User: The target is an HTH iclR-type domain-containing protein from Acinetobacter.

Target sequence: MNPNQKSVSNQVLAVGRTIGVLKFAVNETKPFQVSDVAKSVNDVNSFTVLRYIKTLIELGYIEKTTCFKYQATSLAKELINVSH

Starting binder: SRAAQLARARRIAEAITRKMEKLADIGIAIADKMDALLDAISKKIDASDGKQRRAFQKEYAKVKAYYNKQLNPVQKKLDKLSAKYDENERRNQ

Predicted complex (target, then binder):
Amino acid sequence: MNPNQKSVSNQVLAVGRTIGVLKFAVNETKPFQVSDVAKSVNDVNSFTVLRYIKTLIELGYIEKTTCFKYQATSLAKELINVSH
Amino acid sequence: SRAAQLARARRIAEAITRKMEKLADIGIAIADKMDALLDAISKKIDASDGKQRRAFQKEYAKVKAYYNKQLNPVQKKLDKLSAKYDENERRNQ
């Protein structure tokens, strides 16, 4: 193994998981909980999923509805569907 | 009065929400530490073979188990507070 090889796979995993959360949120018709997402995003701790949700809230793609319930924003739905 | 009842219910919901946010932040901080260590060990696993690789895989499992022991009680407390939040909402509909 080349010792100078960067851990690109770990960075790719974090990006892929965040995109997975976003896709899950856009496909949901009702507000969802962290546990709903954690079942869909393999091998990820619920608190790590919550980290990704908070990031997507900061970016404007997810919003809180009630205590620890979430949904995709119109911005997120537009992002996923714009290429069509 | 109905207005006073709704105001009390709102205060209770806000207090539960604040407690849940603090617990969530604690859980996220613990998970961040775990993920950073697991990422570092994963690089060592990828760069190794044979006996050394198996030793790193064992270390990976130990770190994951150690942090899950800390995360499980945080999750249990969150689940309890979530149930209390839902009960308060139901009572005041």
């Amino acid at each position: 193994m080349n010792p100078n090889q960067k851990s690109v796979s770990n960075q790719v995993l974090a990006v892929g998981r965040t995109i997975g959360v976003l896709k899950f949120a856009v496909n949901e018709t009702k507000p969802f909980q962290v546990s709903d997402v954690a079942k869909s995003v393999n091998d990820v701790n619920s608190f790590t999923v919550l980290r990704y949700i908070k990031t997507l809230i900061e970016l404007g793609y997810i919003e809180k509805t009630t205590c620890f319930k979430y949904q995709a924003t119109s911005l997120a739905k537009e992002l996923i569907n714009v290429s069509h | 009065s109905r207005a006073a009842q709704l105001a009390r219910a709102r205060r209770i919901a806000e207090a539960i929400t604040r407690k849940m946010e603090k617990l969530a932040d604690i859980g996220i901080a613990i998970a961040d530490k775990m993920d950073a260590l697991l990422d570092a060990i994963s690089k060592k696993i990828d760069a190794s073979d044979g006996k050394q690789r198996r030793a790193f895989q064992k270390e990976y499992a130990k770190v994951k188990a150690y942090y899950n022991k800390q995360l499980n009680p945080v999750q249990k407390k969150l689940d309890k507070l979530s149930a209390k939040y839902d009960e308060n909402e139901r009572r005041n509909q």

Advisor: Every structure and binding change discussed here is a model's prediction, not a measurement.

User: What happens with arginine in place of the binder's Glu21 and aspartate in place of Ser42?

Advisor: Predicted affinity decreases sharply. Glu21, in the first helix, forms a salt bridge with the target's Lys64, whereas arginine puts a like charge beside that lysine. Position 42 only grazes the target either way, so repulsion is the likelier cause. The starting binder remains the working design.

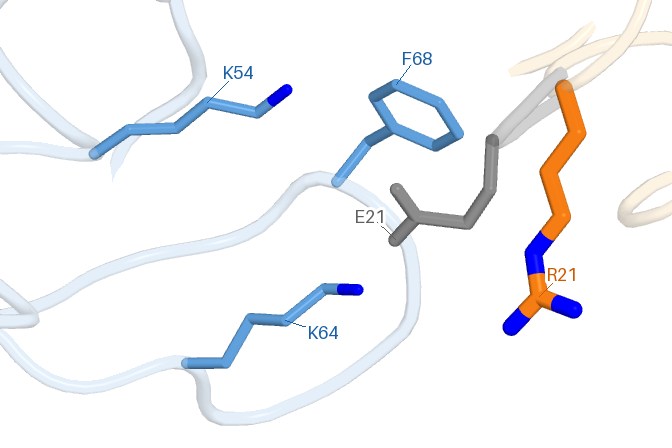
Arginine in place of Glu21 near target Lys54, Lys64 and Phe68, with the old side chain gray, the new one orange and target residues blue. These views use one predicted model apiece and draw its polar contacts as dashes; the text follows the consensus of the predictions, so the two can differ.

User: And serine in place of Asp46, with aspartate in place of Gln75?

Advisor: This candidate comes out behind in the prediction. Position 46 has no lasting target contact, while 75, in the second helix, lies against the target's Phe47 before and after. A carboxylate may suit that ring poorly, but the binder also shifts and loses its Glu21 salt bridge, leaving the cause uncertain.

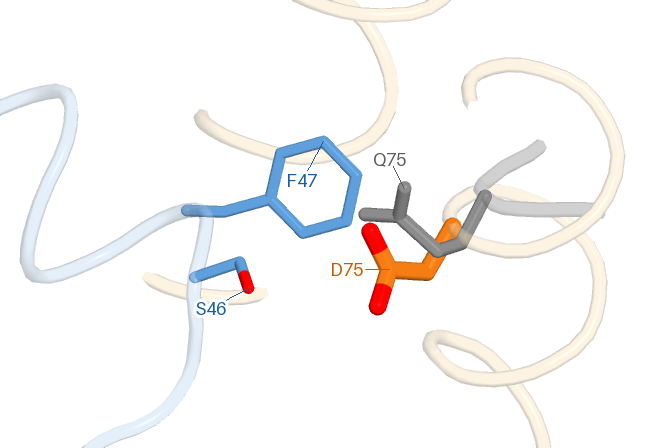
Aspartate in place of Gln75, with target Ser46 and Phe47.

User: What about aspartate in place of Glu14?

Advisor: Predicted binding is essentially unchanged. The charge is the same and neither side chain steadily contacts the target. The working design keeps glutamate.

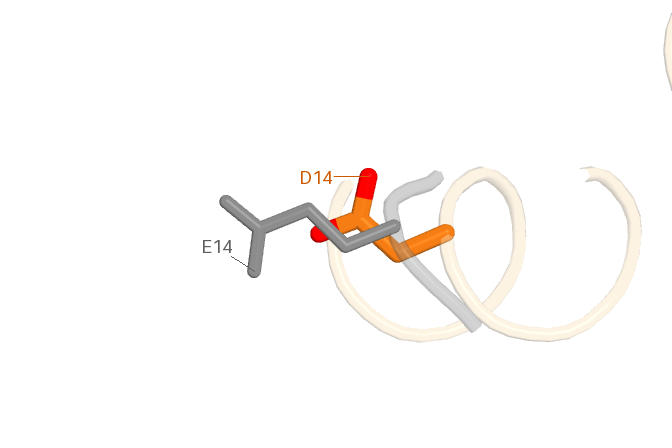
Aspartate in place of Glu14, with no target residue near enough to draw.

User: How about threonine in place of Asp39 and glutamate in place of Leu71?

Advisor: The pair is predicted to impair binding. Threonine loosens position 39's contact with the target's Asn10. Glutamate gains a hydrogen bond to the target's Asn45 but sets a charge against its Phe47, where leucine offers a hydrophobic surface. Either change could be responsible.

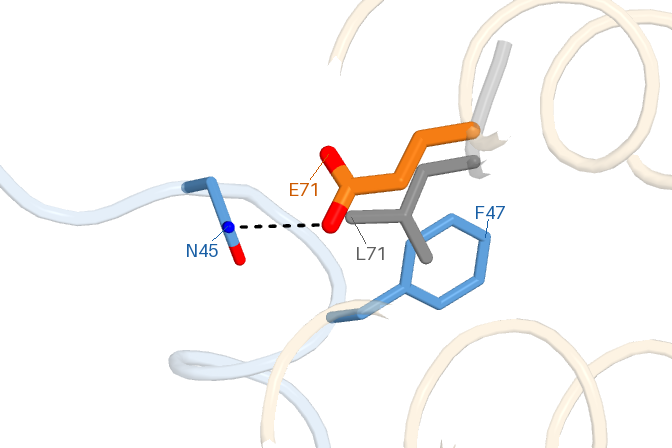
Glutamate in place of Leu71, with target Asn45 and Phe47.

User: What does glutamine in place of Asp35 do?

Advisor: Predicted affinity increases, and this becomes the working design. Asp35 hydrogen-bonds to the target's Thr48; the longer, neutral glutamine rests against both Thr48 and Arg17. The binder shifts, and its Asp39 now touches the target's Leu13 and forms a salt bridge with Arg17. The benefit may come largely from these neighboring contacts.

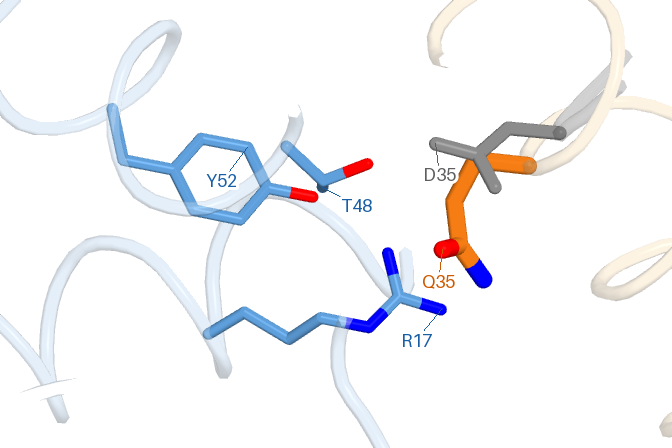
Glutamine in place of Asp35, with target Arg17, Thr48 and Tyr52.

User: And aspartate in place of the binder's Thr17, with methionine in place of Ala47?

Advisor: This candidate comes out ahead in the prediction, and both swaps join the working design. Aspartate keeps threonine's contact with the target's Cys67 and adds a salt bridge to Lys64, while the binder's Glu21 gains one to Lys54. Methionine only brushes the target's Lys6, as alanine did its Val8. Charge pairing seems the likelier explanation, though neither swap is tested alone.

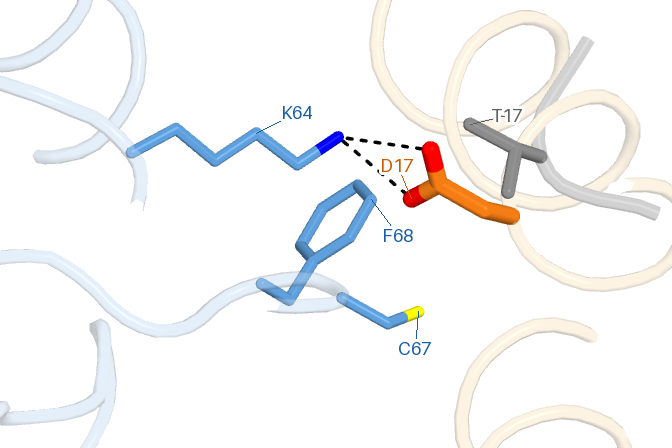
Aspartate in place of Thr17, with target Lys64, Cys67 and Phe68.

User: What about glutamate in place of Asp39 and tyrosine in place of Ser48?

Advisor: Predicted affinity falls. Glutamate keeps the salt bridge to the target's Arg17 but touches Asn10 instead of Leu13, and the binder's Gln35 loses both its contacts. Position 48, in a binder loop, stays clear of the target. The longer acid may fit this spot less well.

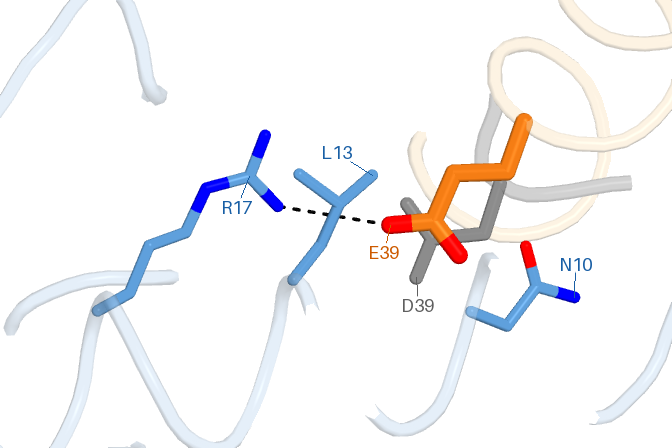
Glutamate in place of Asp39, with target Asn10, Leu13 and Arg17.

User: Does phenylalanine in place of Tyr85 matter?

Advisor: The prediction is about level. Both rings lie against the target's Cys67, suggesting that the hydroxyl contributes little. The working design retains tyrosine.

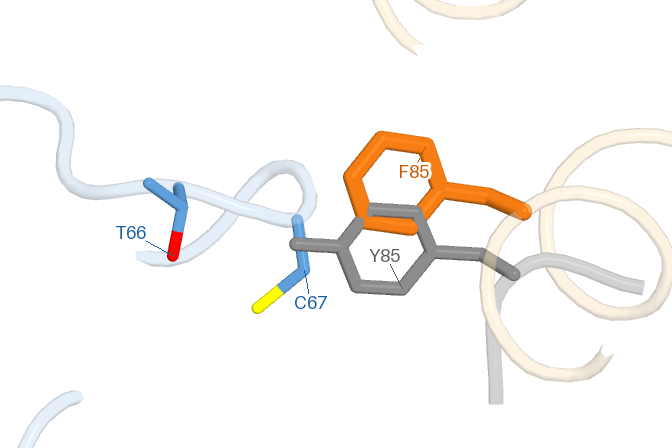
Phenylalanine in place of Tyr85, with target Thr66 and Cys67.

User: How about glutamine in place of Ile28 and glutamate in place of Asp46?

Advisor: These are predicted to impair binding. Ile28 nestles among the target's Phe47, Leu50, Arg51 and Lys54. Glutamine reaches all four and adds a hydrogen bond to Lys54, while Glu46 only skims the target. A polar amide may be a poor substitute for hydrocarbon in this partly hydrophobic patch.

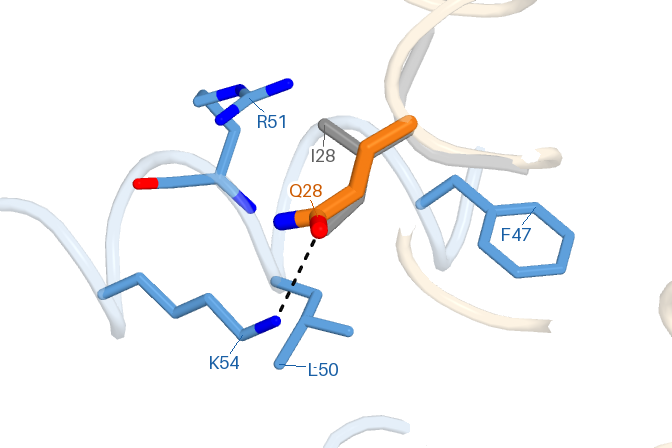
Glutamine in place of Ile28, with target Phe47, Leu50, Arg51 and Lys54.

User: And serine in place of Asp39, with leucine in place of Tyr85?

Advisor: The candidate comes out far behind in the prediction. Serine gives up both the salt bridge to the target's Arg17 and the contact with Leu13. Leucine still meets the target's Cys67, but the binder's Met20 no longer does, and Ala31 loses the target's Phe47. The missing charge pair plausibly matters, though losing the ring may too.

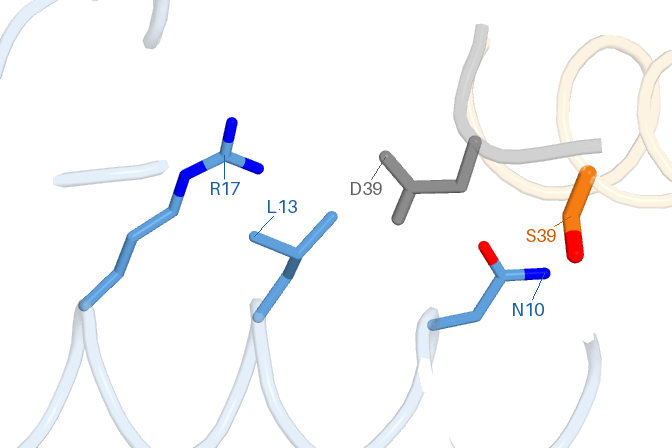
Serine in place of Asp39, with target Asn10, Leu13 and Arg17.

User: What about phenylalanine in place of Leu23 and valine in place of Ile28?

Advisor: Predicted affinity holds roughly steady, and neither swap is kept. Position 23 only grazes the target's Phe47 either way. Valine loses the target's Lys54 but still meets Phe47, Leu50 and Arg51, so a smaller branched hydrophobe appears sufficient here.

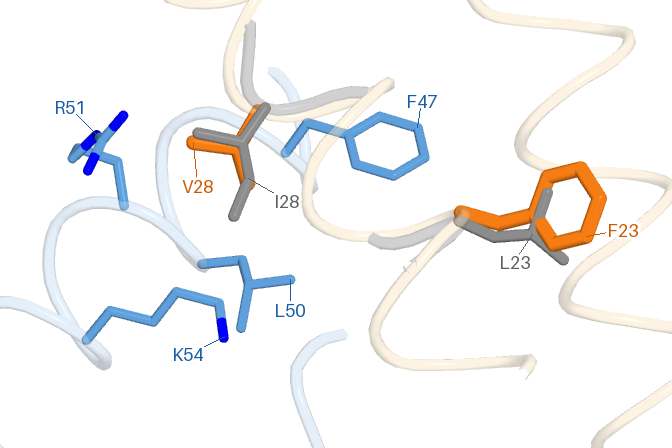
Valine in place of Ile28 and phenylalanine in place of Leu23, with target Phe47, Leu50, Arg51 and Lys54.

User: What happens with glutamate in place of Gln35 and arginine in place of Tyr85?

Advisor: Predicted affinity decreases. Glu35 forms a salt bridge with the target's Arg17, but the binder's Asp39 loses its own, along with its Leu13 contact. Arg85 still touches the target's Cys67, while the binder's Asp17 loses its bridge to Lys64. The two acids may compete for one arginine, although either swap could explain the decline.

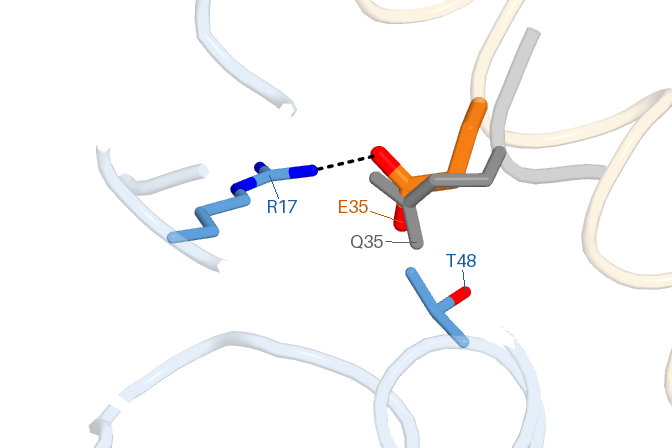
Glutamate in place of Gln35, with target Arg17 and Thr48.

User: And alanine in place of Ile28?

Advisor: It is predicted to impair binding. Isoleucine's contacts with four target residues dwindle to faint ones with Phe47 and Arg51. A lone methyl group is probably too small to fill the space.

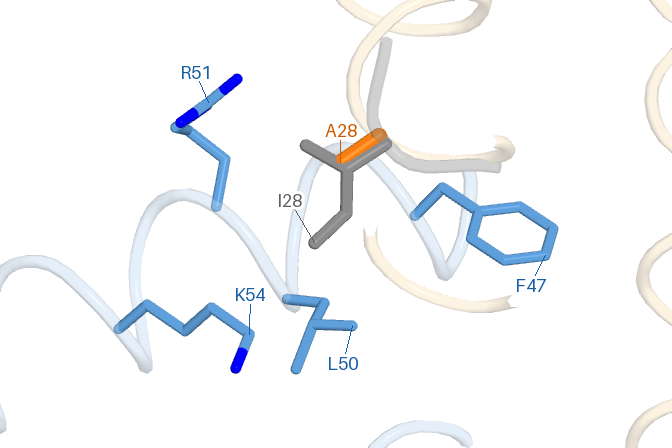
Alanine in place of Ile28, with target Phe47, Leu50, Arg51 and Lys54.

User: How about phenylalanine in place of Met20 and asparagine in place of Asp32?

Advisor: This candidate falls behind in the prediction. Methionine touches the target's Cys67 and Phe68; phenylalanine keeps only Phe68, which trades the binder's Glu21 and Ala24 for other partners. Asparagine reduces a salt bridge with the target's Arg51 to a neutral hydrogen bond. Either the repacking or the lost charge could be costly.

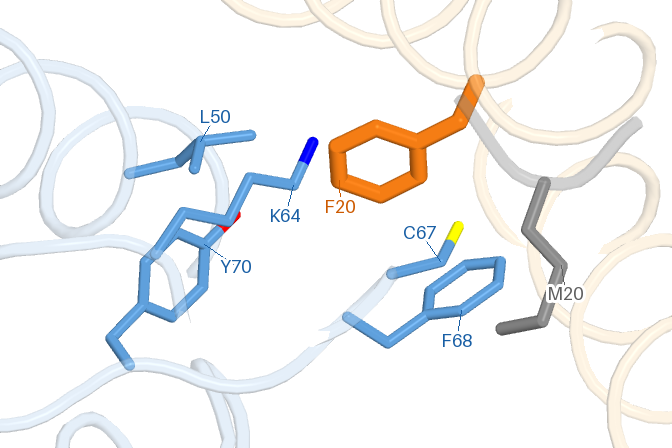
Phenylalanine in place of Met20, with target Leu50, Lys64, Cys67, Phe68 and Tyr70.

User: What does tryptophan in place of Met47 do?

Advisor: Predicted affinity drops. Tryptophan makes fuller contact with the target's Lys6, but the binder's Gln35 loses Arg17 and Thr48, and Asp39 loses Leu13. Accommodating the large ring may pull this stretch of helix away from its partners.

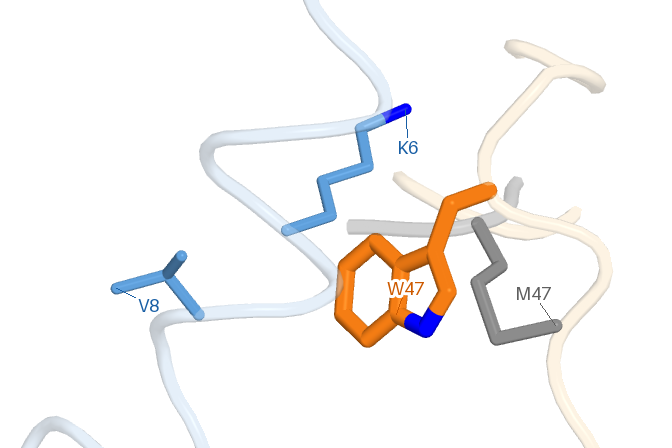
Tryptophan in place of Met47, with target Lys6 and Val8.

User: And isoleucine in place of both Ala31 and Val74?

Advisor: The pair is predicted to impair binding severely. Both positions touch the target's Phe47 before and after, and Ile31 also reaches Asn45. However, the binder's Ile28 loses Phe47, Met34 loses Asn45 and Gln35 loses Arg17. Extra bulk probably crowds the ring, though neither swap can be singled out.

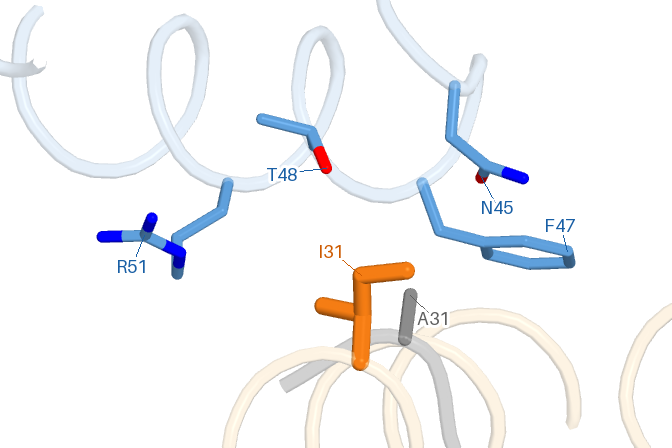
Isoleucine in place of Ala31, with target Asn45, Phe47, Thr48 and Arg51.

User: Which design is best overall?

Advisor: The working design, with glutamine in place of Asp35, aspartate in place of Thr17 and methionine in place of Ala47. Its interface is confidently modelled, and it comes out far ahead of the start in the prediction.

Its sequence is: SRAAQLARARRIAEAIDRKMEKLADIGIAIADKMQALLDAISKKIDMSDGKQRRAFQKEYAKVKAYYNKQLNPVQKKLDKLSAKYDENERRNQ

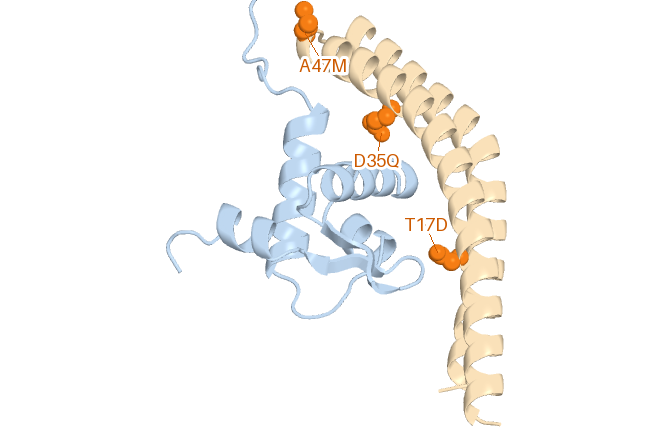
The whole final complex, with the target pale blue, the binder pale orange and side chains that differ from the start as orange spheres.

User: What does this target want from a binder?

Advisor: The predictions favor a snug, mostly hydrophobic cradle for the target's Phe47, built from binder positions 28, 31, 71, 74, 75 and 78, with a branched hydrophobe at 28 and a small residue at 31. The target's Cys67 and Phe68 are covered by the binder's Met20, Ala24 and an aromatic ring at 85.

They also favor acids facing the target's basic residues: binder Asp17 and Glu21 at Lys64, Glu21 also at Lys54, Asp32 at Arg51, and Asp39 at Arg17, with neutral glutamine nearby at 35.

They disfavor a positive charge at 21, charge or extra bulk around the target's Phe47, alanine or glutamine at 28, and tryptophan at binder position 47, though many of these lessons rest on paired swaps. A new contact is of doubtful value when existing ones are lost in exchange.